# Redesigning an antibody Fv against a gamma-glutamylcyclotransferase AIG2-like domain-containing protein

The target is a gamma-glutamylcyclotransferase AIG2-like domain-containing protein.

Target sequence: MFAIVYGTLKQGHSNNGILKNSKFVVGGVVRGFKLYYAGFPVAAPSEGDCIKVEVWDIGNPENDKTATETLQRLDWLEGYREDAPDGSMYLRKPVTVFTDDGGRVEGQMYVGNSRSWRDFKAMREMGKDETGIYQWP

Starting Fv, numbered sequentially along each chain: VH: QVQLVQSGAEVKKPGSSVKVSCKASGYTFTDYFINWVRQAPGQGLEWMGEILPGYDNLYYNEKFKAKATITADKSTSTAYMELSSLRSEDTAVYYCARIDPRGHSVMDYWGQGTTVTVSS VL: DIQMTQSPSSLSASVGDRVTITCRASQDIFPNLNWYQQKPGKAPKLLIYYADNLQSGVPSRFSGSGSGTDFTFTISSLQPEDIATYFCQQNFGATPTFGGGTKVEIK

The two are predicted to dock like this:
């Protein structure tokens, strides 16, 4: 299972320790999103936009205890409730990553739950990099 | 060592303007947010706005959008906040504070504050 | 904007007492709440981030708890140097907002 991260879970960021038993694979972009932020970044749907991400291999949560624990810690951090997703802070969703080496990878990304975030347009918007892509510093 | 050093106290007349400076040192200025917070005498804290000098990020609390102008000079690692059309209600201590987006996104270092007194 | 209702506005306690301060948010802010200490004439100092994480160098007698809308800050054994005003601050909404503050005094 690939975890797709764009914020505080990235290398050198405060929550990266949750991925201590996982492996960085490659950087890339996810299309159809932009970043909003408060004290932390939130990916939200935005046609025509892209966000900068990292791909992490967390192992197989269905048959590896370490991978199960990693996924549980990610869900806990992101406030994702698989049994009650409408009450979640973020939603865990499948995404396609267009990797920096020109390939494609399918993974899971935590995106803003519109029911928990009122109007994303009222939030602060992260700036784009020089290539027009949104990223969290 | 991280430091934020603000300009000195100001005494101003109503209707004038003031520009408060916040000089950063000990870190890469363009990688961190600078926030502005005011505190009127005997009152609580109000967030006024923020800038991320390496990006196009500049946001204001709507309450202060017509009052404050926040800028940064990357070449001198200095953030500024200009207050226009000063009134007695603008009398306050104005703080700058740093936020590290890679850490816990908290105001971890604060300037010493700049007292702006508006009196006729 | 997210309203932060902090109580009490002031309190007086003896050295060694347990002190409790509360903040209530006008909406769910998950654990996105910080606690600051401000001594007279000084800038605020961060004590606790993300509801319950102690900032480096902060004494262990300070603690925080809560999630959602209700948050608590505790000094387990009040010391003379803890005379200050304490503020909660949410960083979930587009505009960070602070509680009204709690002035703590030694009686």
């Amino acid at each position: 299972m690939f975890a797709i991260v764009y914020g505080t879970l990235k290398q050198g960021h405060s929550n990266n320790g949750i991925l201590k038993n996982s492996k960085f694979v490659v950087g890339g972009v996810v299309r159809g999103f932009k970043l909003y932020y408060a004290g932390f970044p939130v990916a939200a749907p935005s046609e025509g936009d892209c966000i900068k991400v990292e791909v992490w291999d967390i192992g197989n949560p269905e048959n590896d205890k370490t991978a199960t624990e990693t996924l549980q810690r990610l869900d806990w951090l992101e406030g994702y409730r698989e049994d009650a997703p409408d009450g979640s802070m973020y939603l865990r969703k499948p995404v396609t990553v267009f990797t920096d080496d020109g390939g494609r990878v399918e993974g899971q990304m935590y995106v803003g739950n519109s029911r928990s975030w009122r109007d994303f347009k009222a939030m602060r918007e992260m700036g784009k990099d020089e290539t027009g892509i949104y990223q969290w510093p | 060592q991280v430091q934020l050093v603000q300009s000195g106290a100001e005494v101003k007349k109503p209707g004038s303007s003031v520009k408060v400076s916040c000089k950063a040192s000990g870190y890469t200025f363009t990688d961190y947010f600078i926030n502005w917070v005011r505190q009127a005498p005997g009152q609580g804290l109000e967030w006024m706005g923020e800038i991320l000098p390496g990006y196009d990020n500049l946001y204001y609390n709507e309450k202060f959008k017509a009052k404050a102008t926040i800028t940064a000079d990357k070449s001198t690692s200095t953030a500024y906040m200009e207050l226009s059309s000063l009134r007695s209600e603008d009398t306050a201590v104005y703080y700058c504070a740093r936020i590290d987006p890679r850490g816990h996104s908290v105001m971890d270092y604060w300037g010493q504050g700049t007292t702006v007194t508006v009196s006729s | 904007d997210i309203q932060m209702t902090q109580s009490p506005s002031s309190l007086s306690a003896s050295v060694g007492d347990r002190v409790t301060i509360t903040c209530r948010a006008s909406q769910d802010i998950f654990p996105n709440l910080n606690w600051y200490q401000q001594k007279p004439g000084k800038a605020p100092k961060l004590l606790i981030y993300y509801a319950d994480n102690l900032q480096s160098g902060v004494p262990s007698r300070f603690s925080g708890s809560g999630s959602g809308t209700d948050f608590t800050f505790t000094i387990s054994s009040l010391q003379p140097e803890d005379i200050a005003t304490y503020f909660c601050q949410q960083n979930f909404g587009a505009t960070p907002t602070f509680g009204g503050g709690t002035k703590v005094e030694i009686k």

All the structures and binding outcomes here are computed predictions, and none has been measured.

## Design 1: heavy-chain N57→V

In CDR-H2, heavy-chain N57 hydrogen-bonds to target Y37 and the backbone of E125 and G127, and rests against M126. Changing it to valine removes its polar group.

Predicted affinity rises, and this design becomes the parent. V57 gives up the hydrogen bonds and packs against target Y37 and M126, while light-chain N91 picks up a hydrogen bond to target R124. An aromatic ring and a methionine probably make better company for a hydrocarbon than for an amide, which must shed water to bind.

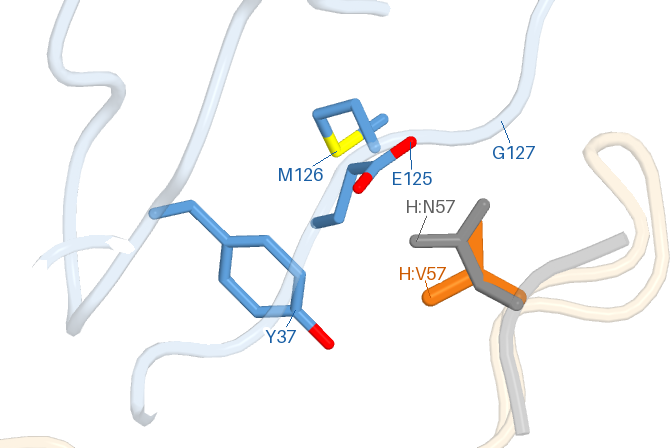
Heavy-chain N57→V, with the old side chain gray, the new one orange, and target Y37, E125, M126 and G127 blue. In every panel, a dashed line is a polar contact in that particular model; some don't hold up in repeat predictions, and the text doesn't count them.

## Design 2: heavy-chain Y59→R and S105→K

Heavy-chain Y59, in CDR-H2, lies along target R124 and E125 and hydrogen-bonds to the E125 backbone. Heavy-chain S105, in CDR-H3, touches target G39 and bonds to its backbone. Both become positively charged.

Predicted affinity falls sharply, and the parent stays. The complex cannot be modelled reliably, so any reason is tentative: the arginine could repel target R124, or the lysine could bury a charge beside target G39.

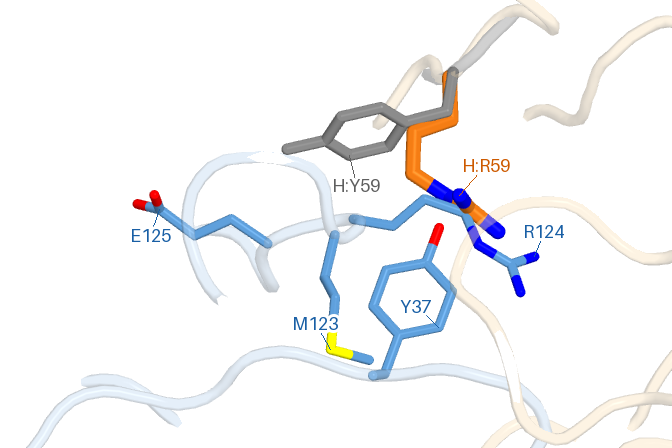
Heavy-chain Y59→R, overlaid on the parent's pose, with target Y37, M123, R124 and E125.

## Design 3: heavy-chain L52→F, light-chain Y50→F and F92→Q

Heavy-chain L52 (CDR-H2) only grazes target M126 and P137, and light-chain Y50 (CDR-L2) just brushes target F40. Both become phenylalanine. Light-chain F92 (CDR-L3), which sits against target M89, S116 and W117, becomes glutamine.

The trio is predicted to diminish binding greatly and is dropped. Again no trustworthy pose emerges. Putting an amide in place of a well-packed ring at light-chain 92 is the natural suspect, though the three changes cannot be separated.

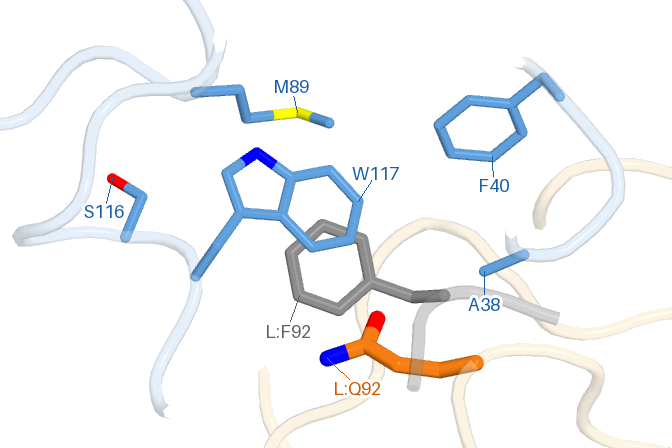
Light-chain F92→Q with target A38, F40, M89, S116 and W117.

## Design 4: heavy-chain S105→L, light-chain P31→Y and N32→I

Leucine replaces heavy-chain S105, the serine bonded to the backbone of target G39. In CDR-L1, light-chain P31, which has no consistent partner, becomes tyrosine, and N32, which touches target F40, becomes isoleucine.

These changes are predicted to boost binding, and all three pass into the new parent. Heavy-chain L105 loses the hydrogen bond but spans target G39 and W136. Light-chain Y31 and I32 both meet target F40 and M89, and the tyrosine also hydrogen-bonds to the backbone of target L77. The gain plausibly comes from covering more greasy surface, although this design cannot say which change matters most.

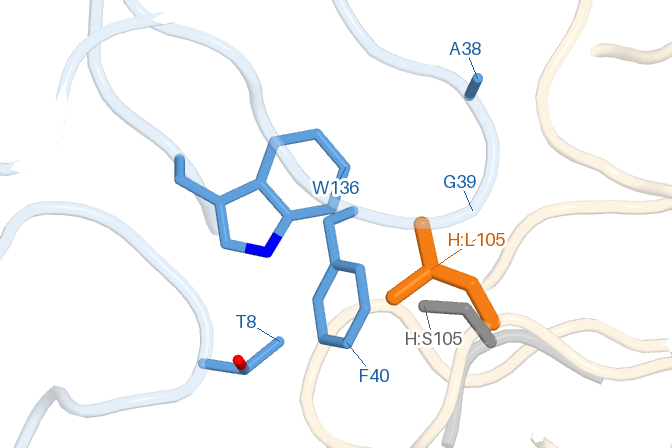
Heavy-chain S105→L with target T8, A38, G39, F40 and W136.

## Design 5: heavy-chain P101→L and light-chain F92→L

Heavy-chain P101, in CDR-H3, nestles against target W136 and P137, and its backbone hydrogen-bonds to W136. Light-chain F92 covers target M89, S116 and W117. Each becomes leucine.

Predicted affinity falls, so neither is kept. Heavy-chain L101 retains the backbone bond and the contact with target P137 but no longer packs against W136. Light-chain L92 reaches only target W117. Hydrophobicity alone seems insufficient, since each leucine covers less than the ring it replaces.

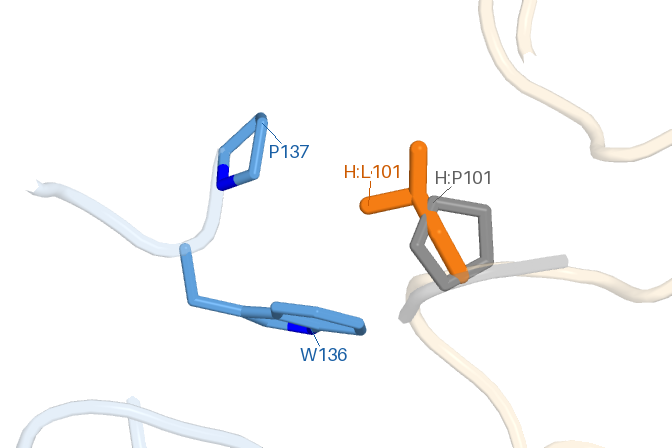
Heavy-chain P101→L with target W136 and P137.

## Design 6: light-chain F30→I and F92→T

Light-chain F30, in CDR-L1, touches target S88, M89 and S116, sharing the last two with light-chain F92. Both rings give way to smaller, β-branched side chains.

The pair is predicted to diminish binding, and the parent stands. Light-chain I30 contacts target M89 and W117, while T92 trades its packing for hydrogen bonds to target R118. Light-chain Y31 and Y50 also slip off target F40. The new polar contacts apparently cannot repay the loosening of this hydrophobic cluster.

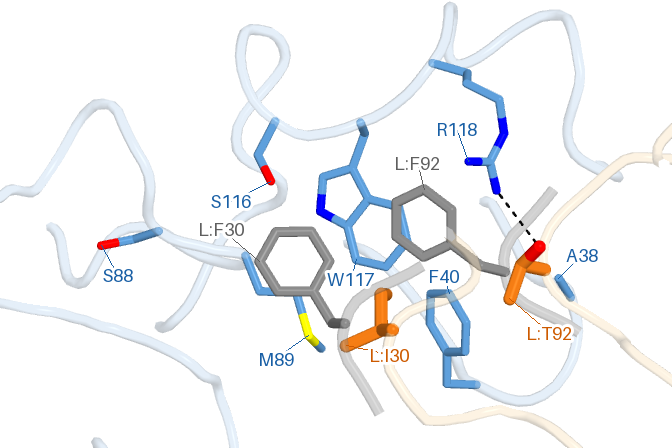
Light-chain F30→I and F92→T with target F40, S88, M89, S116, W117 and R118.

## Design 7: light-chain F30→S

Here light-chain F30 changes alone, its ring against target S88, M89 and S116 replaced by a small hydroxyl side chain.

With serine, predicted affinity falls, and F30 stays. Light-chain S30 finds no lasting partner. Its neighbours suffer too: light-chain Y31 loses its packing against target F40 and M89, and light-chain I32 loses M89. The phenylalanine therefore seems both to contact the target and to help seat the rest of CDR-L1.

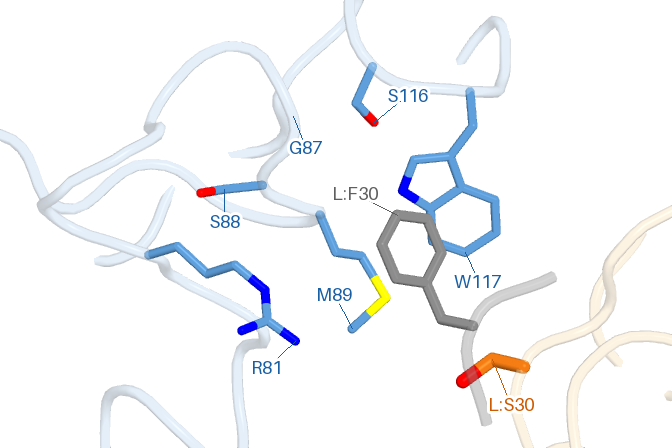
Light-chain F30→S with target G87, S88, M89, S116 and W117.

## Design 8: heavy-chain V57→L

Heavy-chain V57 sits against target Y37 and M126. Leucine is just as nonpolar and one carbon longer.

Predicted affinity is essentially unchanged, and the parent keeps valine. Heavy-chain L57 holds on to target M126 but not Y37, and heavy-chain L52 loses its own contact with M126. This position appears to favor an aliphatic group beside the methionine without demanding an exact shape.

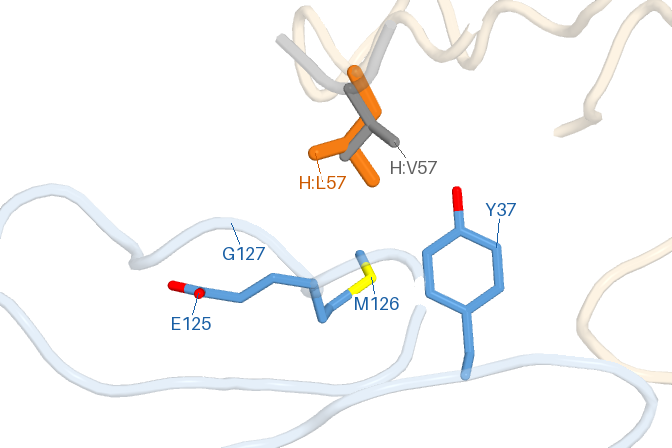
Heavy-chain V57→L with target Y37, E125, M126 and G127.

## Design 9: light-chain Y31→N

Light-chain Y31 packs against target F40 and M89 and hydrogen-bonds to the L77 backbone. Asparagine can also form hydrogen bonds, but it is shorter and has no ring.

This change is predicted to diminish binding and is set aside. Light-chain N31 makes no persistent contact, presumably because it falls short of the target. As a single change, it shows that the tyrosine from design 4 contributes in its own right, though not whether the ring or the hydroxyl counts for more.

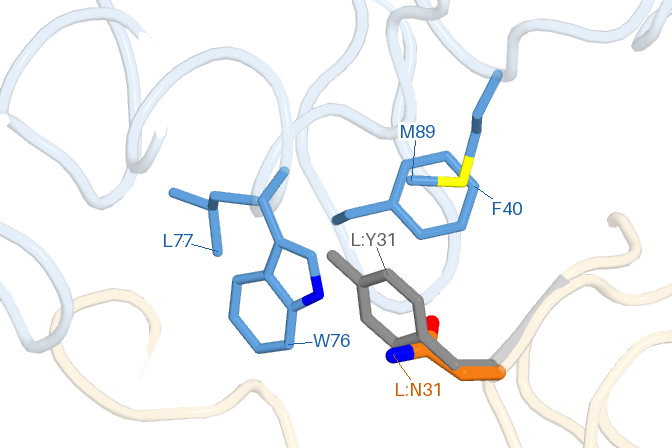
Light-chain Y31→N with target F40, W76, L77 and M89.

## Design 10: heavy-chain Y59→Q and light-chain Y50→R

Heavy-chain Y59 still lies against target R124 and E125, bonded to the E125 backbone. In the current parent, light-chain Y50 touches target F40 and hydrogen-bonds to the G39 backbone. They become glutamine and arginine, respectively.

Predicted affinity rises, making this the new parent. Heavy-chain Q59 preserves the contact with target R124 and the bond to the E125 backbone, so a ring seems unnecessary there. Light-chain R50 stays against target F40 without the G39 bond, and heavy-chain framework residue W47 now touches target R124. An arginine can pair favorably with an aromatic ring, but the contacts do not clearly explain the gain or assign it to either change.

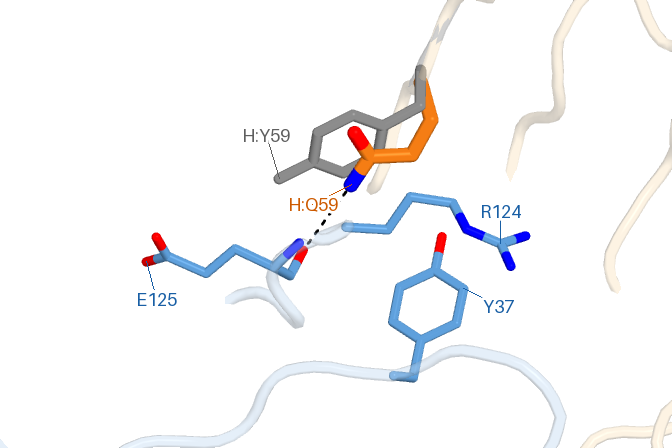
Heavy-chain Y59→Q with target Y37, R124 and E125.

## Design 11: heavy-chain P101→S

Heavy-chain P101, set against target W136 and P137 with a backbone bond to W136, is now the only residue changed. Serine is polar and more flexible.

Predicted affinity falls steeply, so the proline remains. Heavy-chain S101 keeps both interactions with target W136 but loses P137, and light-chain F92 loses a backbone bond to target W117. These losses look modest for so large an effect. The proline may also hold CDR-H3 in its binding shape.

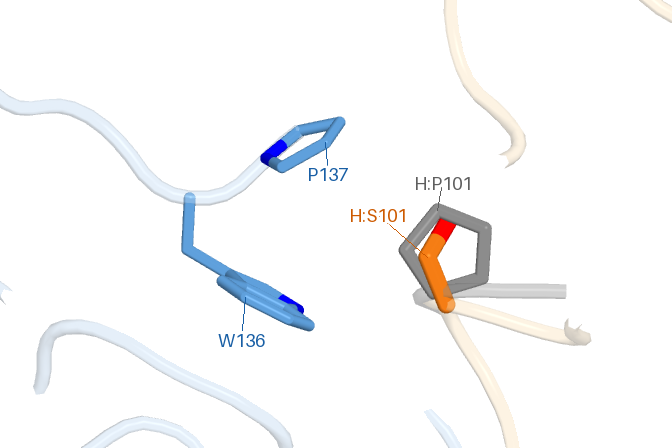
Heavy-chain P101→S with target W136 and P137.

## Design 12: heavy-chain G103→F and light-chain Y31→D

Heavy-chain G103, in CDR-H3, hydrogen-bonds through its backbone to target S14, and here acquires a bulky ring. Light-chain Y31, which engages target F40, M89 and the L77 backbone, becomes aspartate.

Together they are predicted to diminish binding severely, and both are discarded. Heavy-chain F103 touches target S14 but loses the hydrogen bond. Light-chain D31, like the earlier asparagine, has no stable partner, and light-chain I32 comes away from target M89. A carboxylate probably suits this greasy patch poorly, and losing the glycine may strain CDR-H3 as well.

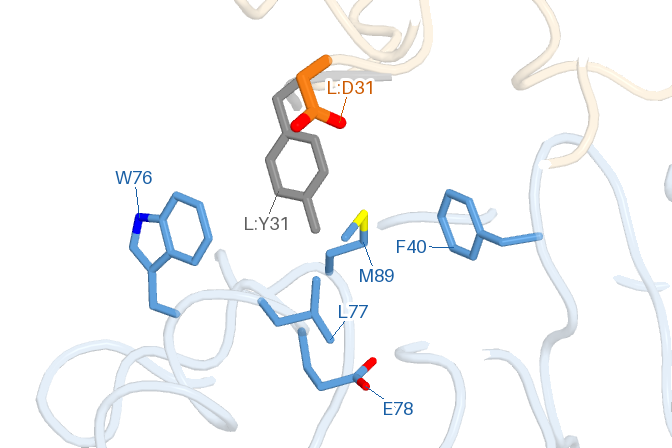
Light-chain Y31→D with target F40, W76, L77, E78 and M89.

## Design 13: heavy-chain P101→V and L105→I, light-chain N91→T

Heavy-chain P101 contacts target W136 and P137, and heavy-chain L105 contacts target G39 and W136. Light-chain N91, in CDR-L3, touches target G39, pairs with it backbone to backbone, and hydrogen-bonds to target R124. All three become β-branched.

The result is a large fall in predicted affinity, and the parent is retained. Yet heavy-chain I105 touches more of the target, adding T8, Y37, F40 and P41, and light-chain T91 still bonds to target G39 and R124 through its backbone. Heavy-chain V101 loses target P137, as serine did. Removing the proline is a likely cause, though not isolated here, and broader contact evidently does not guarantee a better design.

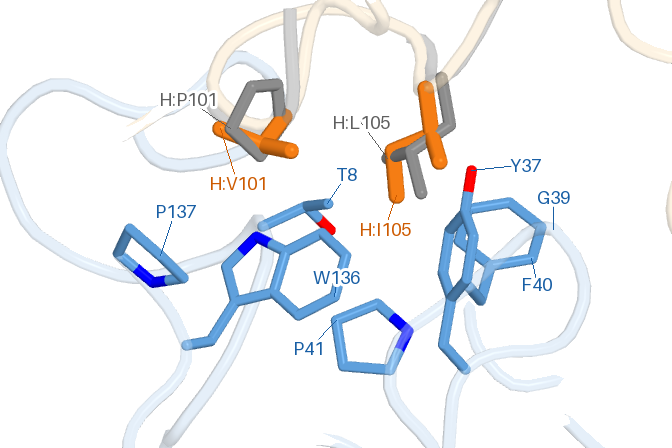
Heavy-chain P101→V and L105→I with target T8, Y37, G39, F40, P41, W136 and P137.

## Design 14: light-chain A94→S

Light-chain A94, in CDR-L3, hydrogen-bonds to target R124 through its backbone. Serine adds a hydroxyl.

Predicted affinity holds steady, and the alanine is kept. Light-chain S94 makes the same backbone bond and nothing more. The interaction belongs to the main chain, which probably explains why either small residue serves.

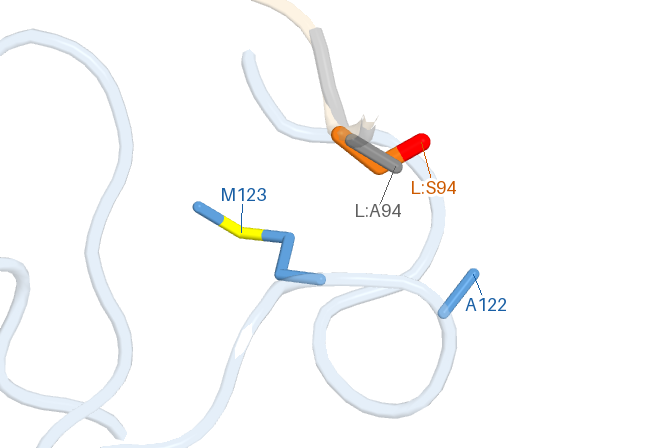
Light-chain A94→S with target A122 and M123.

## Design 15: heavy-chain F33→Q

Heavy-chain F33, in CDR-H1, packs against two target aromatics, Y37 and W136. Glutamine puts a flexible amide in its place.

The change is predicted to diminish binding drastically and is not adopted. Heavy-chain Q33 only skims target Y37 and loses W136. Glutamine could stand in for tyrosine at heavy-chain 59, where the partners are polar, but here it likely leaves a gap in an aromatic cluster.

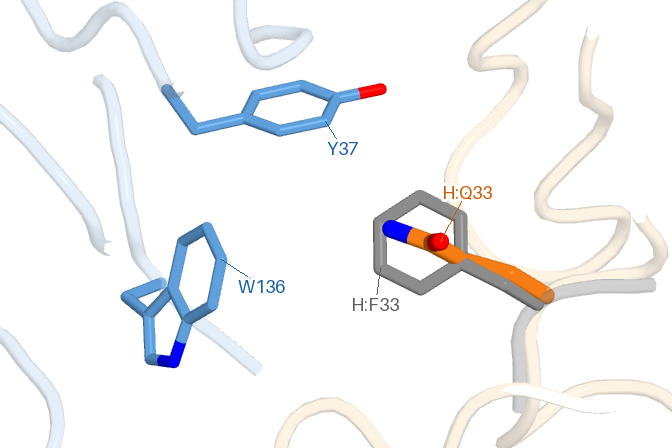
Heavy-chain F33→Q with target Y37 and W136.

## The resulting Fv

Design 10 is the best overall, with a confidently modelled interface and predicted affinity far above that of the starting Fv. It carries heavy-chain N57→V, Y59→Q and S105→L, and light-chain P31→Y, N32→I and Y50→R.

Final sequence: VH: QVQLVQSGAEVKKPGSSVKVSCKASGYTFTDYFINWVRQAPGQGLEWMGEILPGYDVLQYNEKFKAKATITADKSTSTAYMELSSLRSEDTAVYYCARIDPRGHLVMDYWGQGTTVTVSS VL: DIQMTQSPSSLSASVGDRVTITCRASQDIFYILNWYQQKPGKAPKLLIYRADNLQSGVPSRFSGSGSGTDFTFTISSLQPEDIATYFCQQNFGATPTFGGGTKVEIK

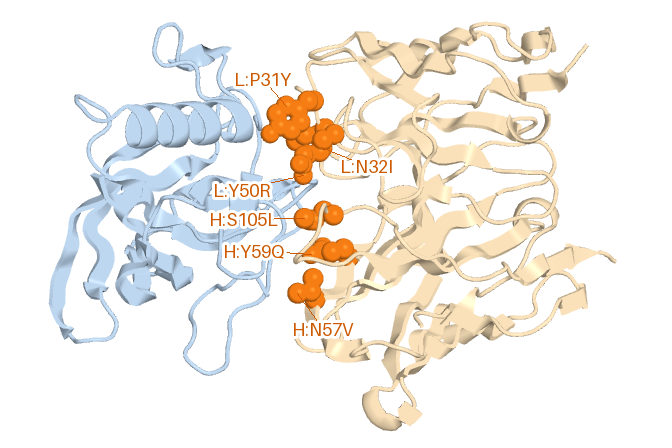
The whole final complex, with the target pale blue, the Fv pale orange, and side chains that differ from the start as orange spheres.

## What this target wants from a binder

The predictions favor close nonpolar packing on two patches. Around target Y37, M126, W136 and P137, they favor phenylalanine at heavy-chain 33, proline at 101, and valine or leucine at 57. Leucine at heavy-chain 105 fits here too, though it was adopted alongside other changes. Around target F40, M89, S116 and W117, they favor aromatic rings at light-chain 30 and 31, and probably at 92, which was never changed alone. Isoleucine at light-chain 32 and arginine at 50 complete this patch in the best design.

Polar groups belong where they have partners. Heavy-chain E50, never varied, forms a salt bridge with target R124 and a hydrogen bond to Y37. Heavy-chain Q59 bonds to the backbone of target E125, and the main chain at heavy-chain 102 and 103 and light-chain 91 and 94 engages target S14, G39 and R124. Alanine and serine do equally well at light-chain 94.

The predictions argue against replacing heavy-chain P101 or trading the rings on either patch for smaller or polar side chains. Less certainly, they also disfavor positive charge at heavy-chain 59 or 105 and bulk at heavy-chain 103.